# Recognition of a bacterial thioredoxin family protein by a minibinder

The target is a bacterial thioredoxin family protein: MTNLETYFKNSQPLNEYIDGMKTNQDTVLSIYQSFELPEDDSRIKKIKEMNYSKVLVITEDWCGDAMMNLPILKHISEALNLEVRVFHRDDDTKLIDQYLTNGKSRAIPIFVFLNDQFEQETVWGPRANEVQKFVTDVRADKLPSKDHPDYADLEKETHLVISNRYKTDASFWKAVYNSILNKLENK

The starting minibinder: QSLSNNPEKVAKYISRLKEAIALLRGGGNSPAAKAFIEILEKLLADAKAGDVSSVQEFIEEFKAKQMSDDDEENDEAAILFRRAIRIIQ

Co-folded model of the target and the binder:
């Protein structure tokens, strides 16, 4: 088993990661600035009494889901006083292989919530269920079979539709917020 | 042709492209790895000729295609290529 403490200590502090982003930086900052943390959320007080201390994030800057979810995590971590560090998935795939989506996919972002002893308490990612339903529905509506001659163009269009919704739809940001808090509360 | 490229910028891309090619060569000789190396060697030749616009265009096209989805390529050559592109950026 890999040592989560070693991965965390070798990971980049969140603000340094954001400052160094080459793709999606402006959108991450825009969503962070635009998202308003709900006032008086009783889950925040309850979760603070639990043993969460740190978040190890597995991601890449080109990832659209990470573009939307990371600024929401930043708000949550500030409200909960969590230390957040970011690990680039492709630098060592042995880490993401511990968190395969559906037992198969190296999907990102993955948020690994740790206690003071660097032990995993819970894992969230890569998508809130409402967001996953949207992505599934748009892809089913727009994509033909992979051998269709227009597949590449239609995949590009589908990607733009999804990306634009992530950038502008505060209801998705709220769905991510609620999904993360519910996961933390009910570990 | 864009001939007004900053010499420091040209040298930066040449250095980064050489580093990226070395990364791919260290990862083995699969057909995909060879194809990726050929792409970067052409970009290196362009940069040595003072044409960094083709490098910048390739990077922008690569970034425009990337998104997290369930169909992402996960073989070792693809992983190394994504790391190589990060070096060049």
């Amino acid at each position: 088993m890999t040592n989560l403490e070693t991965y965390f200590k070798n990971s980049q502090p969140l603000n340094e990661y954001i400052d160094g982003m080459k793709t999606n930086q402006d959108t991450v900052l825009s969503i962070y600035q635009s998202f308003e943390l709900p006032e008086d959320d009783s889950r925040i007080k309850k979760i603070k009494e639990m043993n969460y201390s740190k978040v190890l994030v597995i991601t890449e800057d080109w990832c659209g889901d990470a573009m939307m979810n990371l600024p929401i995590l930043k708000h949550i971590s500030e409200a909960l006083n969590l230390e957040v560090r970011v690990f680039h998935r492709d630098d060592d795939t042995k880490l993401i292989d511990q968190y395969l989506t559906n037992g198969k996919s190296r999907a990102i972002p993955i948020f690994v919530f740790l206690n003071d002893q660097f032990e995993q308490e819970t894992v969230w990612g890569p998508r809130a269920n409402e967001v996953q339903k949207f992505v599934t529905d748009v892809r089913a509506d727009k994509l033909p079979s992979k051998d269709h001659p227009d597949y590449a163009d239609l995949e590009k269009e589908t990607h733009l539709v999804i990306s634009n919704r992530y950038k502008t739809d505060a209801s998705f940001w709220k769905a991510v917020y609620n999904s993360i808090l519910n996961k933390l509360e009910n570990k | 042709q864009s001939l007004s490229n900053n010499p420091e910028k040209v040298a930066k891309y040449i250095s980064r492209l050489k580093e990226a090619i070395a990364l791919l060569r260290g990862g083995g000789n699969s057909p995909a790895a060879k194809a990726f190396i050929e792409i970067l060697e052409k970009l290196l030749a362009d940069a040595k000729a003072g044409d960094v616009s083709s490098v910048q265009e390739f990077i922008e096209e690569f970034k425009a295609k990337q998104m997290s989805d369930d169909d992402e390529e996960n073989d070792e050559a693809a992983i190394l290529f994504r790391r190589a592109i990060r070096i060049i950026q």

No binder here has been made or assayed; all structures and binding effects are predictions.

## Helix 4 and the loop before it

The first trial pairs E72D and R82G. Binder loop residue E72 has no steady partner, while R82, in helix 4, lies against target W62 and forms a salt bridge with target D90, near the like charge of target R89. The pair is predicted to hurt binding badly. No reliable pose emerges, probably because glycine offers neither arginine's charge nor its packing surface.

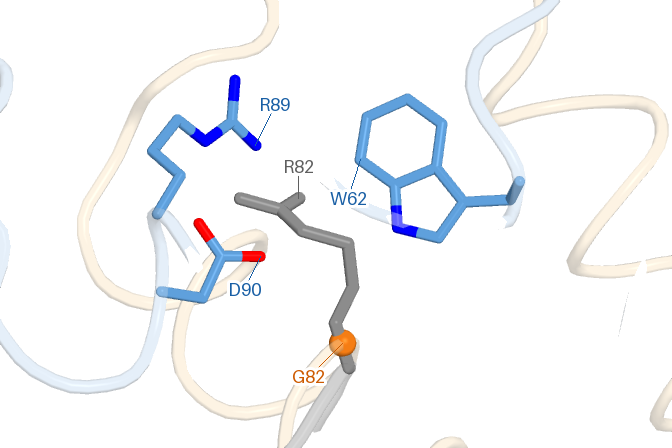
R82G beside target W62, R89 and D90, with the old side chain gray, the new one orange and target residues blue. Throughout, dashed lines are the polar contacts of just the one model drawn; a bond that most other predictions lack is treated as absent in the text.

F36L in helix 2 and E72Y in the loop replace residues with no lasting target contact. This variant is expected to keep roughly the starting affinity and is not carried forward. Binder Y72 and F62 meet target W62, but the shifted pose separates binder K63 from target K22 and T23, so gains and losses may cancel.

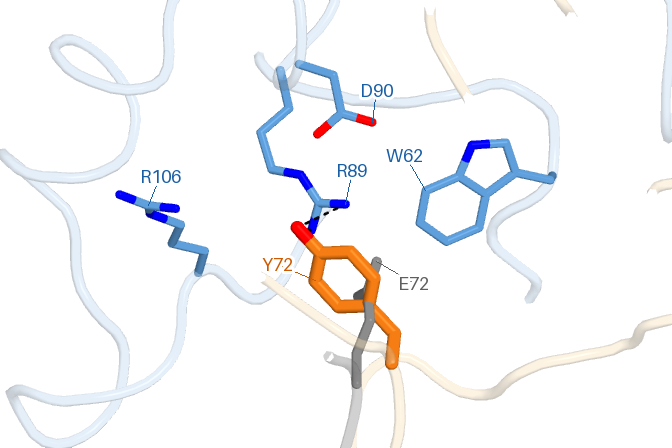
E72Y with target W62, R89, D90 and R106.

S68T alters a loop serine that grazes target W62, and R82L removes the arginine paired with target D90. With both installed, the model gives a far inferior binder. It finds no dependable placement, which suggests that hydrophobic bulk cannot stand in for R82, although S68T may contribute.

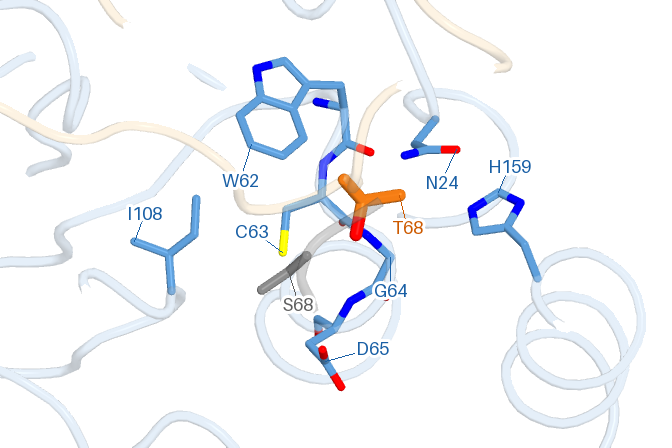
S68T, laid onto the earlier pose, near target W62, G64 and H159.

E72F changes the uncommitted loop glutamate, while R86K changes a helix 4 arginine that bridges target E60 and D91 and touches target H88. So edited, the binder is predicted to bind much less strongly. Its pose becomes uncertain, perhaps because lysine keeps the charge but lacks the broad guanidinium group that can span two carboxylates.

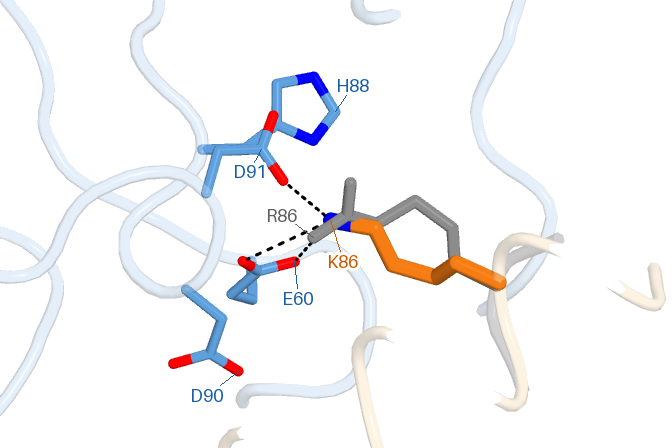
R86K with target E60, H88 and D91.

I79R and R83S replace helix 4 residues resting on target D90; R83 also forms a salt bridge with target D91. The computed effect is severe harm to binding. No convincing complex forms, plausibly because an arginine at 79 restores neither the isoleucine's fit nor the lost bridge.

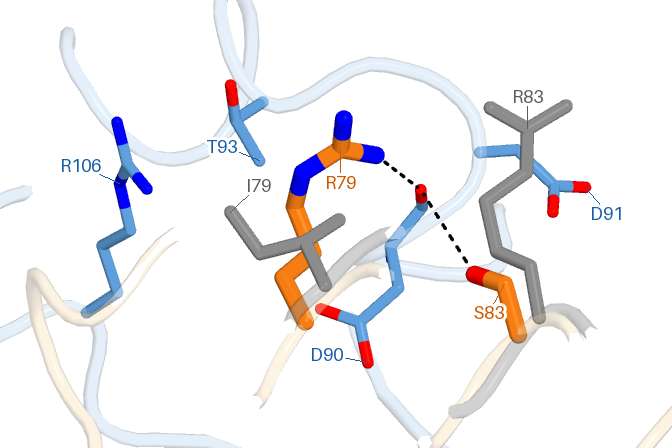
I79R and R83S with target D90, D91, T93 and R106.

## The end of helix 3 and the adjoining loop

Q66M replaces a helix 3 glutamine lying on target W62, and S68L the serine that skims the same ring. The variant is predicted to gain affinity and becomes the current lead. In a shifted pose, M66 stays on W62, L68 reaches target K156 and H159, and binder K63 hydrogen-bonds to target T23. Added nonpolar contact probably helps, though the credit cannot be divided.

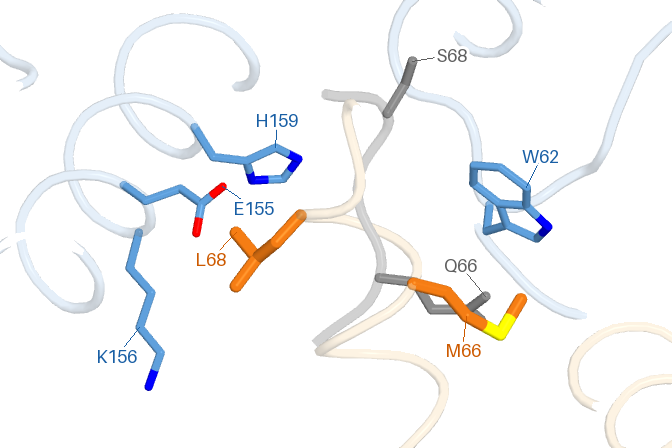
S68L and Q66M near target W62, K156 and H159, with the old binder laid onto the new pose.

In the loop, D70G removes a salt bridge to target R139, and N74L changes a residue whose backbone hydrogen-bonds to target R106. With these installed, the design is a superior binder in the model and takes over as the current lead. L74 keeps the backbone bond, and G70 only brushes the target. Binder M67 now settles on target G64 with a backbone hydrogen bond, while binder A64 bonds to target H159. Glycine's flexibility may permit this reseating.

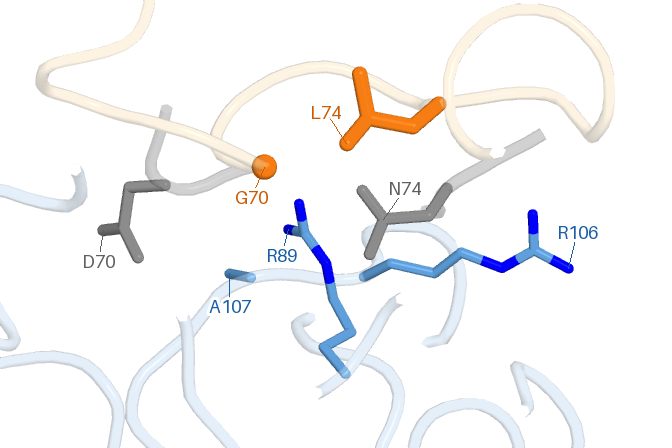
D70G and N74L near target R89, R106 and A107, with the old binder laid onto the new pose.

G28S affects a loop with no steady target contact. M67Q replaces the helix 3 methionine nestled among target G64, H159, I162, S163 and Y166. Edited this way, the binder is expected to bind far less strongly. Q67 turns to target W62 and hydrogen-bonds to its backbone, suggesting that a polar amide suits the methionine's partly hydrophobic niche poorly.

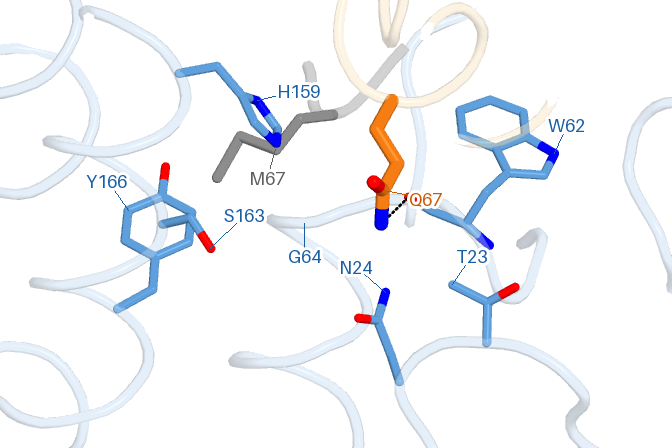
M67Q with target W62, G64, H159 and Y166.

## The helices behind the contact surface

Consider L24V in helix 1 and A32E in helix 2, where neither original residue engages the target. Together they are predicted to hurt binding greatly. The new residues make no contact either, yet the pose moves and binder M67 leaves target G64. Direct contacts do not explain this; altered helix packing might.

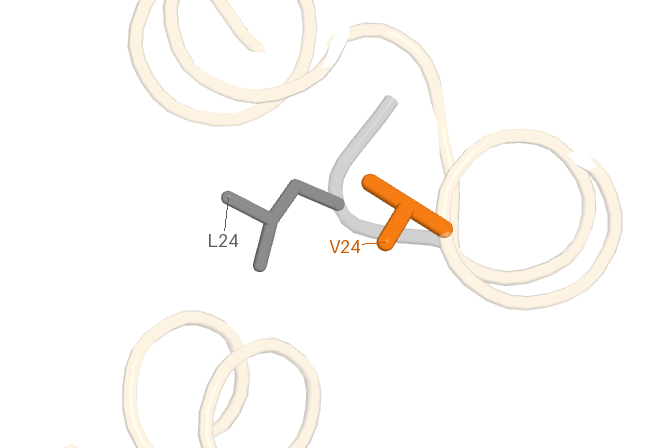
L24V, with no target residue close enough to draw.

F62R changes a helix 3 residue without a steady partner, and L74D one whose backbone bonds to target R106. The variant's computed affinity about matches that of the current lead, which stays. D74 retains the bond and also leans on R106, while R62 remains free. Contacts elsewhere are exchanged, apparently evenly. Position 74 may be tolerant because its bond needs no particular side chain.

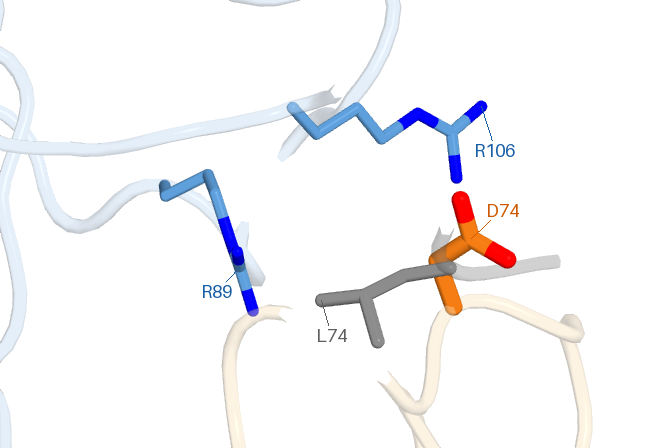
L74D with target R89 and R106.

## Around target W62, H159 and D90

D69E lengthens a loop aspartate that hydrogen-bonds to target W62 and pairs with target R89; G70E adds a side chain where glycine brushes target R89 and S105 to A107. With both in place, the modelled binder is inferior. Neither glutamate finds a partner, and binder M67 slips from target G64. The loop probably needs aspartate's shorter reach, glycine's freedom, or both.

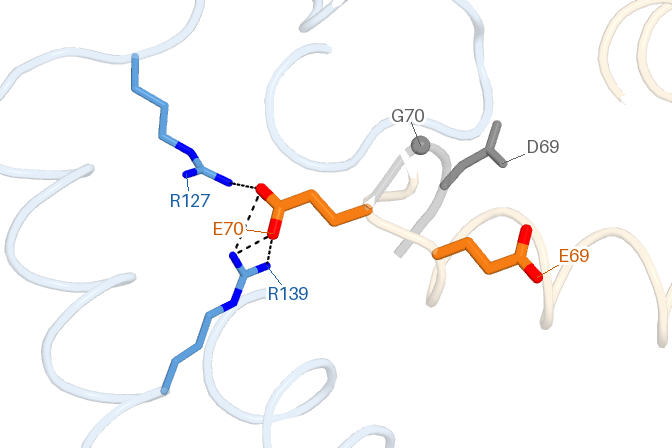
G70E and D69E near target R127 and R139, with the old binder laid onto the new pose.

R82Y and R83A remove two helix 4 arginines lying against target D90, the first also touching target W62. After these replacements, the binder is predicted to bind less strongly. Y82 keeps the W62 contact but not D90, which A83 hardly reaches. The aromatic ring seems to cover only part of arginine's role.

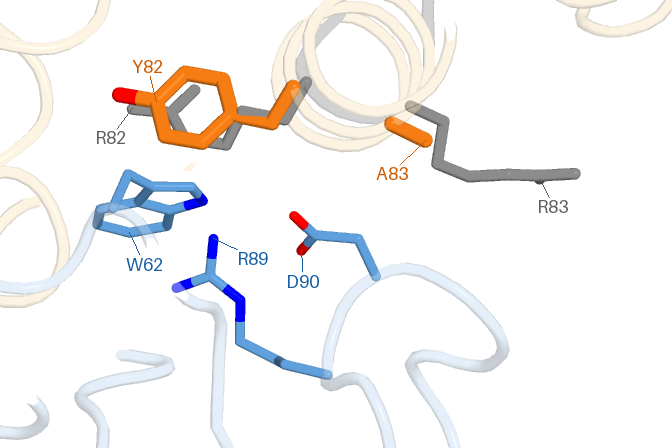
R82Y and R83A with target W62, R89 and D90.

Now take M67Q, at the methionine beside target G64 and Y166, with E73D, which shortens a loop residue touching target K104. The expected effect is weaker binding. D73 loses its contact, and Q67 touches only target W62 and H159. Both trials containing M67Q lose ground, which implicates the methionine without isolating it.

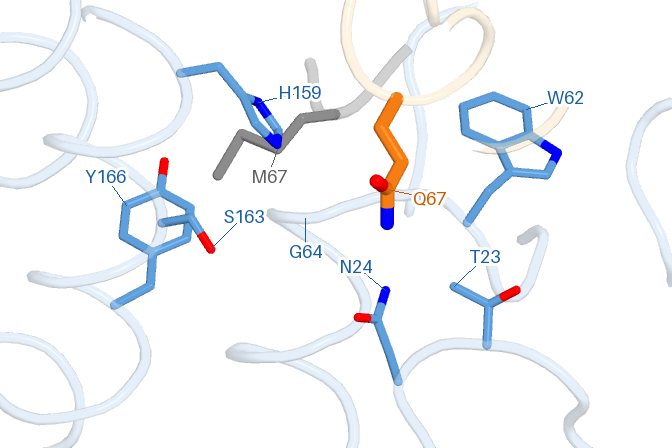
M67Q with target W62, H159, S163 and Y166.

A64P and M66Y alter helix 3, where the A64 backbone bonds to target H159 and M66 rests on target W62. This variant is predicted to suffer a large loss of affinity. It has no trustworthy pose; proline may distort the helix, or the rigid tyrosine may crowd W62.

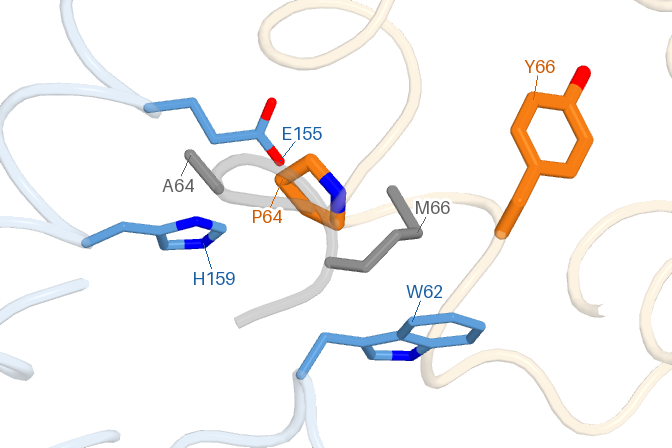
A64P and M66Y, laid onto the earlier pose, near target W62, E155 and H159.

L68S replaces the loop leucine against target H159 and I162, and D69E the aspartate held by target W62 and R89. With these installed, the binder is computed to be far inferior. S68 keeps H159 but loses I162, while E69 merely grazes target E155. Losing neighboring nonpolar and charged anchors probably unseats the loop.

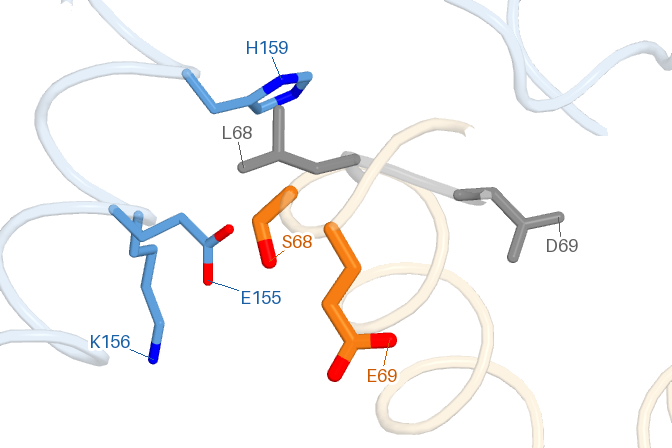
L68S and D69E near target E155, K156 and H159, with the old binder laid onto the new pose.

R82L replaces the arginine on target W62 and D90, while Q89N shortens the binder's terminal residue, which touches target K22. So changed, the binder is expected to hold the target much more weakly. As in the earlier trial with leucine here, no reliable pose appears, again suggesting that the arginine matters.

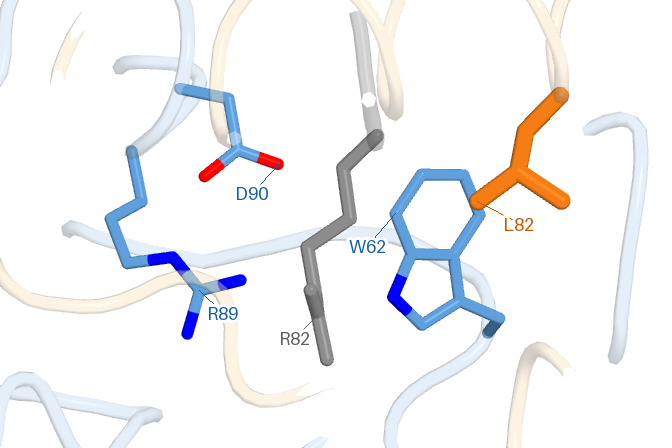
R82L, laid onto the earlier pose, near target W62, R89 and D90.

Turn to I79V and R83E in helix 4. I79 fits against target D90, T93 and R106, and R83 also rests on D90. The pair is predicted to damage binding heavily. The complex cannot be placed with confidence; E83 is probably repelled by target D90 and D91, and valine may fill less space.

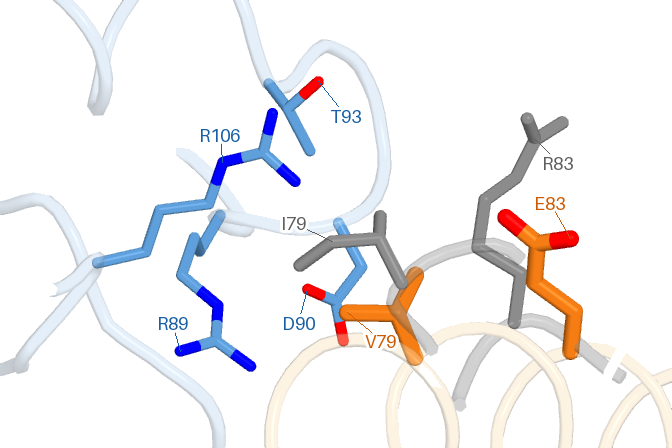
I79V and R83E with target D90, T93 and R106.

L68D and G70D put acids in place of the leucine on target H159 and I162 and the glycine skimming target R89. The variant's modelled affinity falls sharply. D68 lies against target E155, D70 touches target W62 near target D65, and binder M67 leaves target G64. Charge repulsion and lost hydrophobic packing are the likely causes.

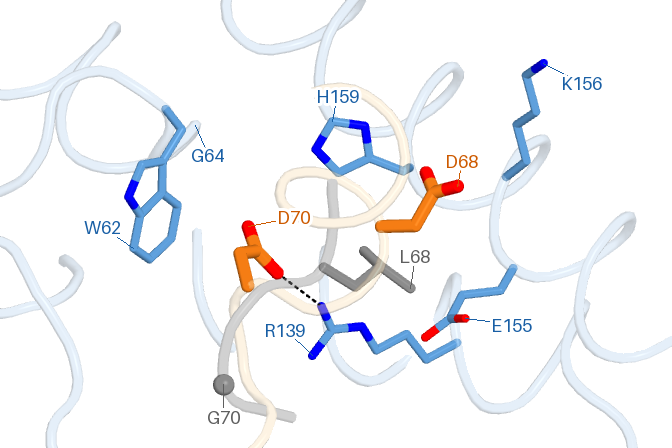
L68D and G70D near target W62, G64, E155 and H159, with the old binder laid onto the new pose.

## The interface as a whole

The best design carries Q66M, S68L, D70G and N74L, and is predicted to bind far better than the starting design, with a confidently modelled interface.

Its sequence: QSLSNNPEKVAKYISRLKEAIALLRGGGNSPAAKAFIEILEKLLADAKAGDVSSVQEFIEEFKAKMMLDGDEELDEAAILFRRAIRIIQ

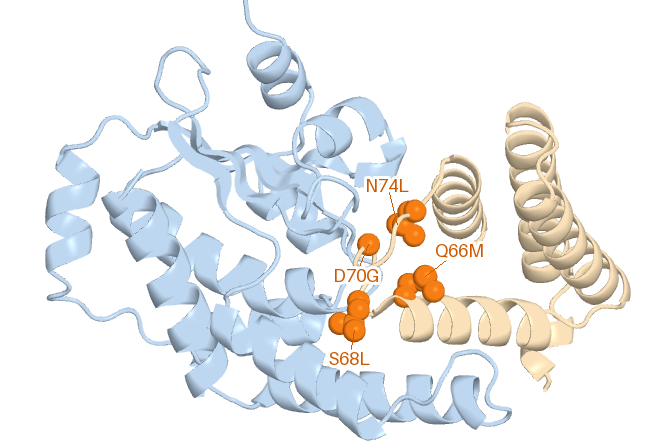
The final complex, with the target pale blue, the binder pale orange and side chains that differ from the start as orange spheres.

Because replacements come in pairs, the roles of single positions are inferred. The predictions favor nonpolar side chains around the end of binder helix 3: methionine at 66 on target W62, methionine at 67 between target G64 and the helix bearing H159 to Y166, and leucine at 68 on target H159 and I162. In the binder's loop they favor aspartate at 69 for target W62 and R89, followed by glycine at 70, while 74 appears more permissive. On helix 4 they favor isoleucine at 79 and arginines at 82, 83 and 86, facing the target's acidic E60, D90 and D91.

The predictions argue against removing those arginines, even for lysine at 86, and against polar residues at 67 or 68, a longer acid at 69, acids at 70 or 83, and proline in helix 3. They also counsel care in the supporting helices, where replacements that never touch the target can still weaken modelled binding.